Side-chain changes in a minibinder against a Delftia VOC family protein

The target is a VOC family protein from Delftia.

Target sequence: MIRVPIFVKDINIALDFYCKKLPFKLSHEINENSKYFSIEGISSNYSIQVSERNEEKWDAILADRSYWVQFYKADVWDLYKKISGKIPEHDGPAEKTPNGHIYGIHECPGGAYASIYDPFGTRLDFFEW

Starting binder: VVYVIDGDDDYSISISIIEEDDGYKITMKNVTKEEAEEFIKDIVDDDDYEIEYEEDGDIITSYIIPKN

Structure prediction before any mutation:
């Protein structure tokens, strides 16, 4: 099984974002001293590991919004319904989003897609195809 | 058809999760092959997957393919 990494600067802010604002489910119990947590992916064939990391190289990548995780075969409108009102929306691509937000939802010939920034600069894309 | 959101960054990492057969595609820009291999090694269990690398200028694409 592949483990998809997401790097964050504050594990508690990340836990709130991924498991309370976004509808991801924790795959294990966590304690007060945890510096990482795992969430279930869209399918059972992979997991996502959110880890606290404070390295200068990663800070630059995240600040430039150059780290993207792309999920295919997603129920995009169901996701949008669940997160609308919990995460602010921001028009347009490539904007800095220090508090996390929905970057956009778009219709294409192949289906809809949605893009979301987490509070640390990771971009999450969800495609219906 | 794979939708790709175009980025114009000097260094970027895109992880595409492919639902079929647990295959994965990881695209890395402005890194050496050695740097890409180190990153992939932390993500993938070599016992369960074959890893193929393609280099195209500044872009290294890793295809992570389930073994039989």
């Amino acid at each position: 099984m592949i483990r998809v990494p997401i790097f964050v600067k504050d594990i508690n802010i990340a836990l709130d974002f991924y498991c309370k604002k976004l509808p991801f489910k924790l795959s294990h119990e966590i304690n007060e001293n945890s510096k990482y947590f795992s969430i279930e992916g869209i399918s059972s064939n992979y997991s996502i590991q959110v880890s606290e990391r404070n390295e200068e190289k990663w800070d630059a990548i995240l600040a430039d919004r150059s780290y993207w995780v792309q999920f295919y075969k997603a129920d995009v409108w169901d996701l949008y319904k669940k997160i609308s009102g919990k995460i602010p929306e921001h028009d347009g691509p490539a904007e800095k989003t220090p508090n996390g937000h929905i970057y956009g939802i778009h219709e294409c010939p192949g289906g809809a897609y949605a893009s979301i920034y987490d509070p640390f600069g990771t971009r999450l894309d969800f495609f219906e195809w | 058809v794979v939708y790709v959101i175009d980025g114009d960054d000097d260094y970027s990492i895109s992880i595409s999760i492919i639902e079929e057969d647990d295959g994965y595609k990881i695209t890395m820009k402005n890194v050496t092959k050695e740097e890409a291999e180190e990153f992939i090694k932390d993500i993938v269990d070599d016992d369960d997957y074959e890893i193929e690398y393609e280099e195209d200028g500044d872009i290294i694409t890793s295809y992570i393919i389930p073994k039989n």

None of these binders has been made or assayed, so every structure and binding effect here is a prediction.

Round 1 tries Y3I/I15A/I43D on the starting binder, our first reference. Binder Y3 rests on target Y113. Binder I15, in the first strand, touches target V4 and Y67 and pairs its backbone with W68 and Q70. Binder I43, in the helix, touches target I2 and P5 and makes a backbone hydrogen bond to R3. The modelled interaction gets far weaker, and the binder cannot be placed reliably. Shrinking one hydrophobic side chain and charging another are plausible causes, though their effects cannot be separated.

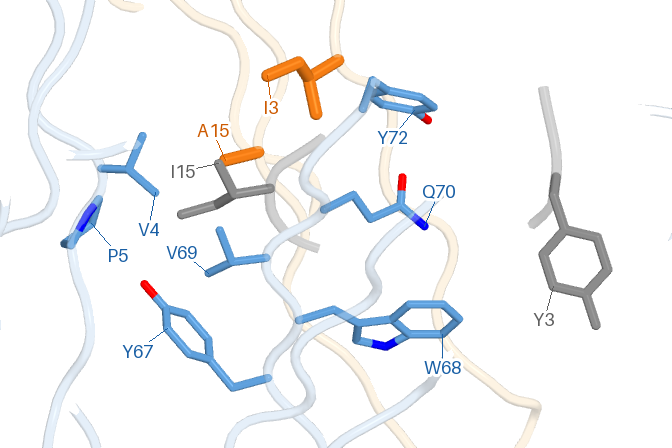
I15A and Y3I with target V4, Y67, W68 and Q70, old side chains in gray, new ones in orange and target residues in blue. These views use one predicted model apiece and draw its polar contacts as dashes; the description keeps to bonds found in a majority of the models.

Round 2 is D9W/I15M/I17Y. Binder D9 sits in a loop with no lasting contact, I15 lies on target V4 and Y67, and its strand neighbour I17 meets target V4, Y46 and F71. The result is a much weaker modelled interaction, again without a trustworthy pose. The larger, more polar tyrosine may fit that patch poorly, but either other change could be responsible.

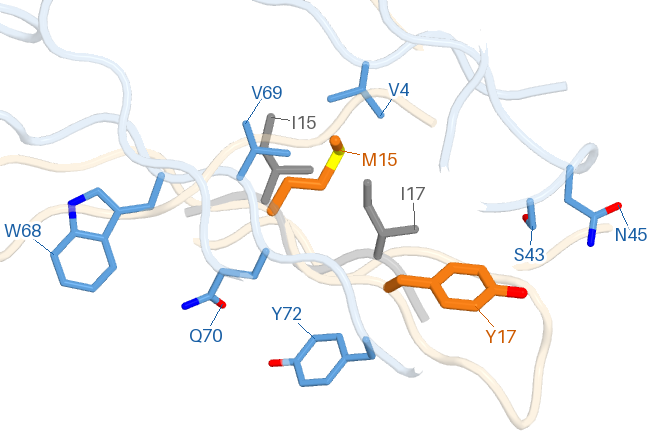
I15M and I17Y laid onto the reference pose, with target V4, N45, W68 and Q70.

Round 3, Y3F/I15Q, replaces the binder tyrosine on target Y113 and the isoleucine on target V4 and Y67. The modelled interaction weakens sharply, leaving no dependable pose. Glutamine may be too polar for this spot. All three variants so far replace binder I15, which points to that position without isolating it.

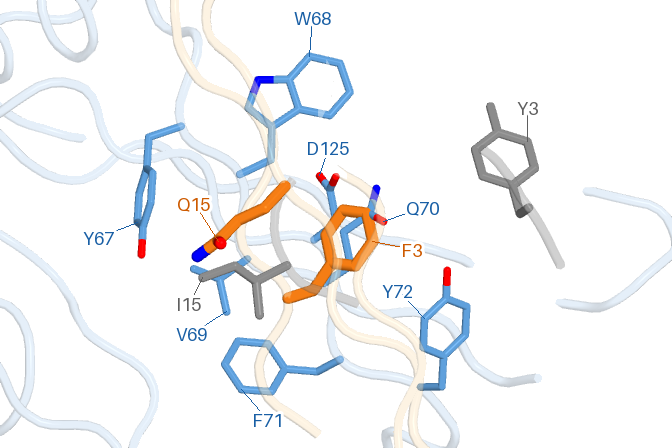
I15Q and Y3F laid onto the reference pose, with target Y67, W68, Q70 and D125.

Round 4 brings I5M/G7M/S14Q. Binder loop residue I5 touches target W68 and R123, binder G7 has no regular partner, and binder S14, in the first strand, hydrogen bonds to target Q70. The modelled interaction gets far stronger, and this becomes the reference. The pose shifts: binder M7 reaches target Y113, D125 and F127, Q14 lies on target W68, and M5 has no stable contact. Binder D9 and S12 also settle against that tryptophan. Covering more aromatic surface may help, but no single change can take the credit.

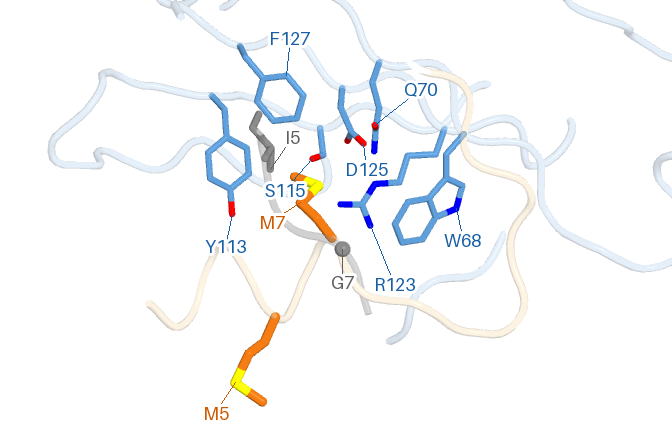
G7M and I5M with target W68, Y113, R123 and F127, the old binder laid onto the new pose.

Round 5 tests Y24W/I43W. Binder Y24, in the second strand, touches target I2, N45 and Y46 and hydrogen bonds to the N45 backbone, while binder I43 now touches only target P5. The modelled interaction comes out weaker. Binder W43 adds target R3 and V4 and a backbone bond to R3, whereas binder W24 gains target M1 but loses Y46 and the hydrogen bond. Two bulky rings may be more than this region comfortably accepts.

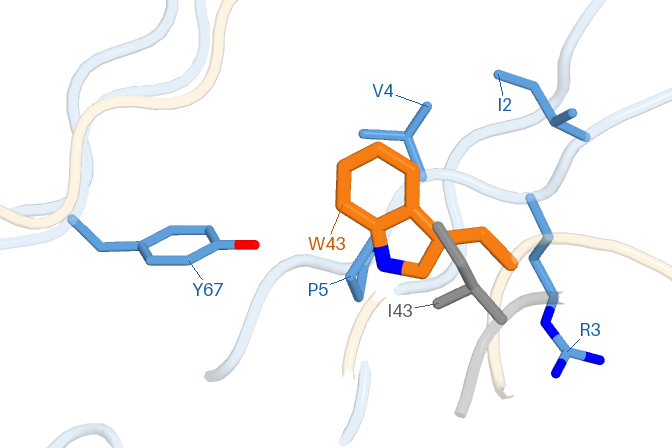
I43W with target I2, R3, V4 and P5.

Round 6 is M5I/E19P. Binder M5 has no steady partner, and E19, in the first strand, hydrogen bonds to target S43 and N45 and touches Y46. The modelled interaction strengthens, so both changes are kept. The restored I5 meets target Y103, and P19 sits against target N45, Y46, Y72 and K73. Binder I17 also gains a backbone bond to target Y72. Proline may steady the strand and extend the pairing, although the reversion could contribute too.

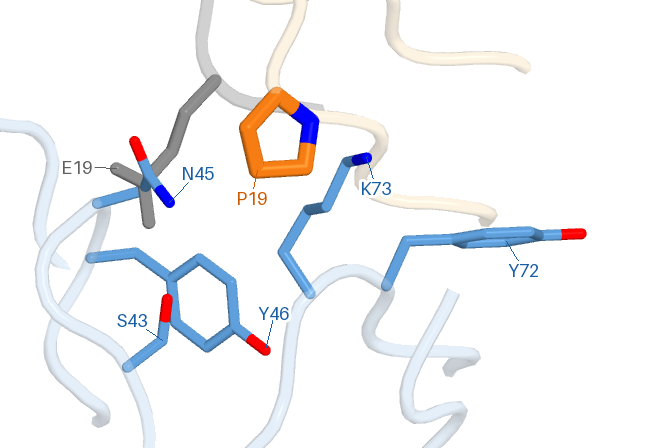
E19P with target S43, N45, Y46, Y72 and K73.

Round 7, M7G, removes a binder side chain that by now touches only target W68. The modelled interaction is about the same, and M7 stays. Glycine just grazes that tryptophan, while binder D9 and S12 gain hydrogen bonds to target S66. The methionine appears dispensable in this background.

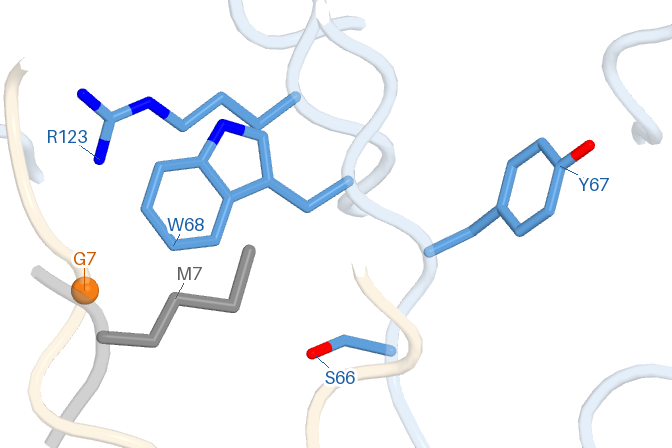
M7G with target S66, W68 and R123.

Round 8 makes the single change I43M, at the helix position touching target P5. This gives a stronger modelled interaction and a new reference. Binder M43 lies along target R3, V4 and P5 and makes a backbone bond to R3. An unbranched, flexible hydrophobic chain probably fits this stretch more closely. Tryptophan made the same contacts in round 5, so that loss may reflect its bulk or the accompanying Y24W.

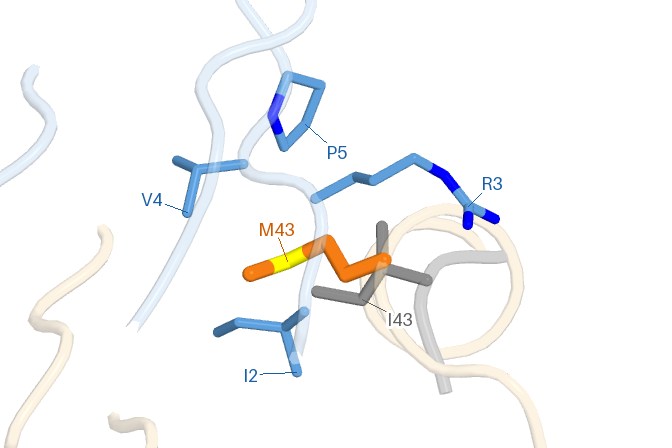
I43M with target I2, R3, V4 and P5.

Round 9 combines I13L/M43Q. Binder I13, in the first strand, touches target I61, L62, R65 and Y67, and binder M43 covers target R3 to P5. The modelled interaction gets weaker. Both positions keep their backbone bonds, but L13 packs only against target Y67 and Q43 only against target P5. Side-chain fit seems to matter beyond backbone pairing, at one position or both.

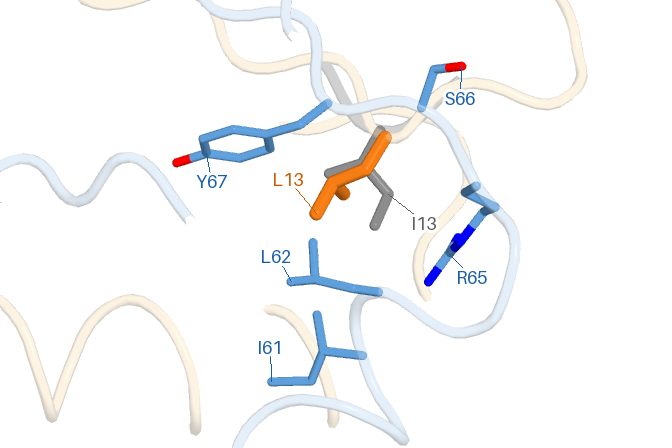
I13L with target I61, L62, R65 and Y67.

In round 10, F39M replaces a binder helix ring lying among target F7, W58, I61 and Y67. A weaker modelled interaction follows. Methionine keeps target W58 and I61 but misses F7 and Y67, suggesting that this largely aromatic patch needs a broad ring to fill it.

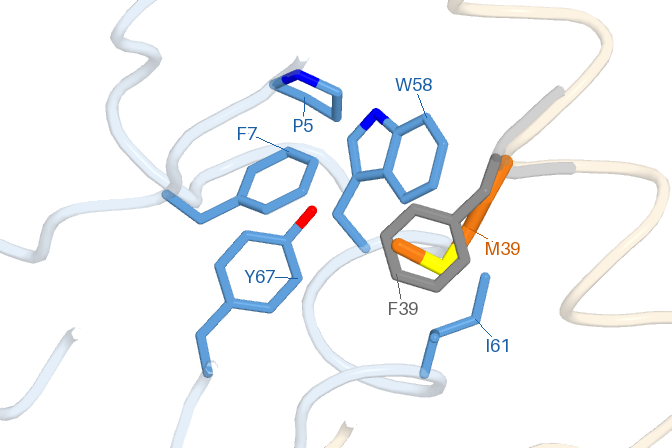
F39M with target F7, W58, I61 and Y67.

Round 11 is S16K/D21G. Binder S16, in the first strand, hydrogen bonds to target Q70 and touches Y72, while binder loop residue D21 has no lasting contact. The modelled interaction hardly moves, and neither change is kept. Lysine lies against both target residues without the hydrogen bond, perhaps compensating with its long aliphatic stem. Binder G21 remains unengaged.

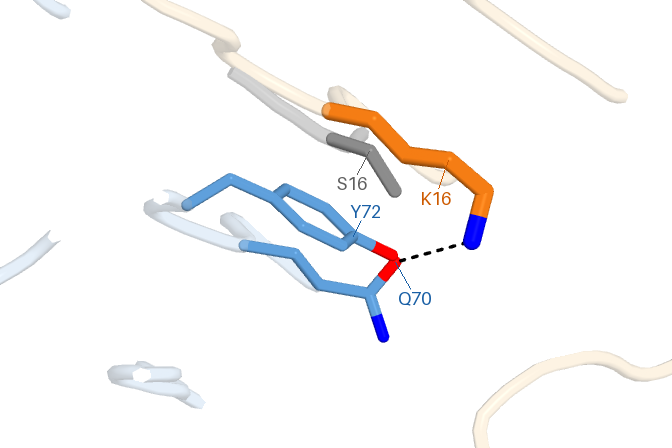
S16K with target Q70 and Y72.

Round 12, Y24F, takes the hydroxyl off the binder ring that touches target I2 and N45 and bonds to the N45 backbone. The modelled interaction is essentially unchanged, so the reference stands. Phenylalanine keeps both packing contacts and loses the bond, which apparently contributes little.

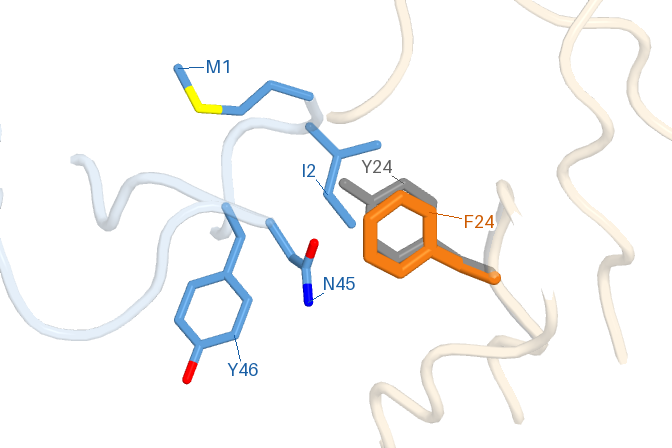
Y24F with target I2, N45 and Y46.

Round 13 tries V2Y near the binder's N terminus, where valine has no regular target contact. The modelled interaction stays about level, and valine is retained. Tyrosine reaches target P109, but this contact is probably too peripheral to matter.

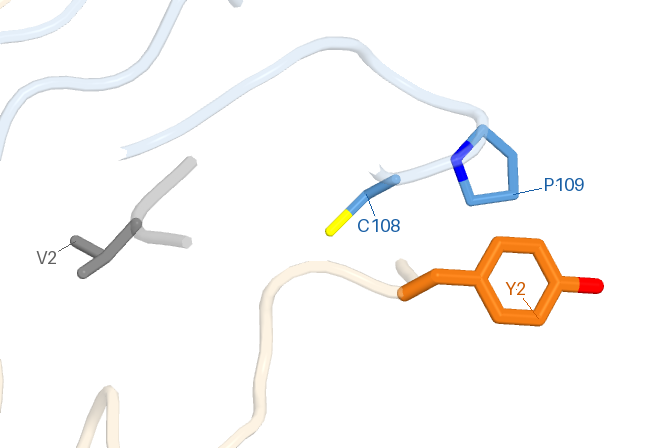
V2Y with target C108 and P109, the old binder laid onto the new pose.

Round 14 introduces P19H/Y24H. Binder P19 touches target N45, Y72 and K73, with a backbone bond to K73, and binder Y24 rests on target I2 and N45. The modelled interaction weakens. Binder H19 keeps only target N45, and H24 keeps its packing but loses its hydrogen bond. Since Y24F shed that bond harmlessly, the lost proline contacts or histidine's polarity are likelier causes.

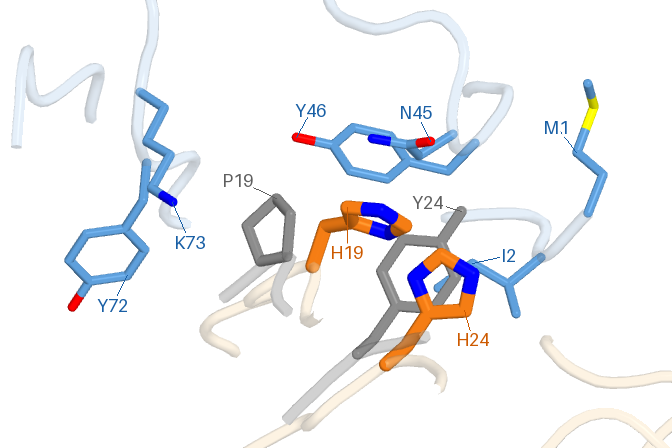
Y24H and P19H with target I2, N45, Y72 and K73.

Round 15, D6Y, alters a binder loop residue that only brushes target R123. There is no appreciable change in the modelled interaction, and D6 stays. Tyrosine merely skims target W68, so the ring seems to find little to bury against.

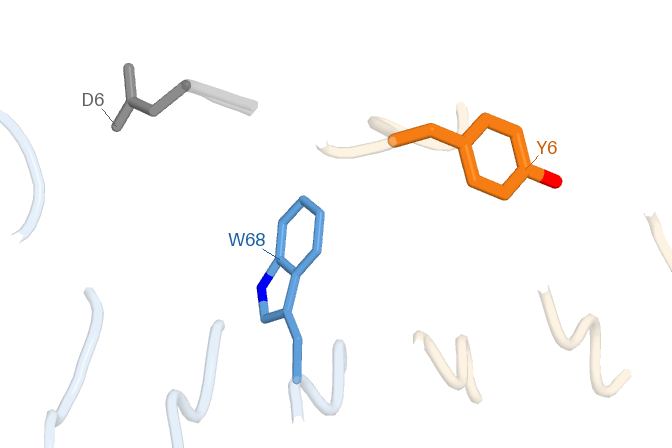
D6Y with target W68, the old binder laid onto the new pose.

Round 16 tests Y11N/I15W/E38I. Binder loop residue Y11 touches target R65 and hydrogen bonds to D64, binder I15 rests on target Y67, and binder helix residue E38 touches target I61 and forms a salt bridge with K57. The modelled interaction gets weaker. Binder W15 keeps the strand pairing and adds target P5 and V69, N11 trades target D64 for a backbone bond to S66, and I38 meets target W58 and I61 without the salt bridge. Lost polar contacts or crowding by tryptophan could explain the drop.

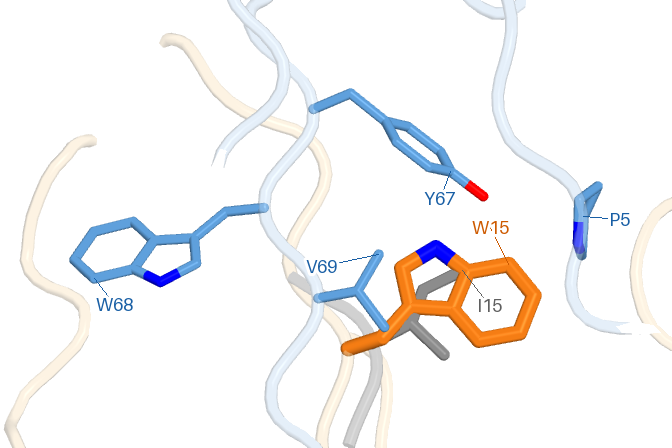
I15W with target P5, Y67, W68 and V69.

The best design overall is the reference from round 8. It carries G7M/S14Q/E19P/I43M, with a confidently predicted interface and a far stronger modelled interaction than the start.

Final binder: VVYVIDMDDDYSIQISIIPEDDGYKITMKNVTKEEAEEFIKDMVDDDDYEIEYEEDGDIITSYIIPKN

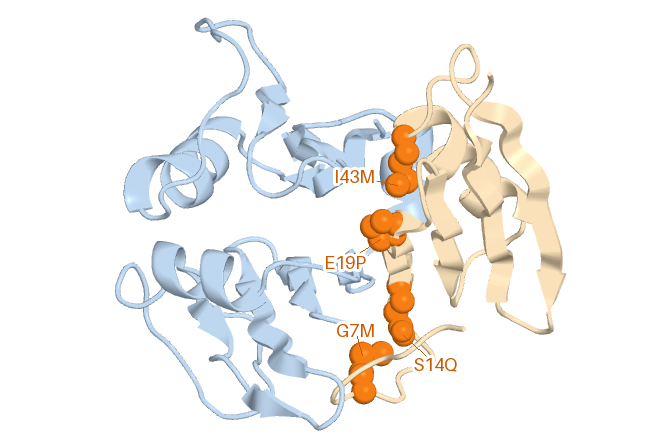
The whole final complex, with the target pale blue, the binder pale orange and side chains that differ from the start as orange spheres.

The predictions favor a binder strand whose positions 13, 15 and 17 pair with the target backbone from S66 to Y72. Isoleucine is the best-supported choice at all three, although each was only replaced alongside other changes. Binder Q14 against target W68 and binder P19 near target Y72 and K73 are worth keeping, with the same caveat that neither was tested alone. The clearest preferences lie in the binder helix: phenylalanine at 39 for target F7, W58 and Y67, and methionine at 43 for target R3 to P5. At binder position 24, tyrosine and phenylalanine serve about equally.

The predictions disfavor methionine at 39, as well as the combinations that replace the strand isoleucines, put aspartate or glutamine at 43, or place tryptophan at both 24 and 43. Adding aromatic rings at binder loop positions 2 or 6 brings no expected gain.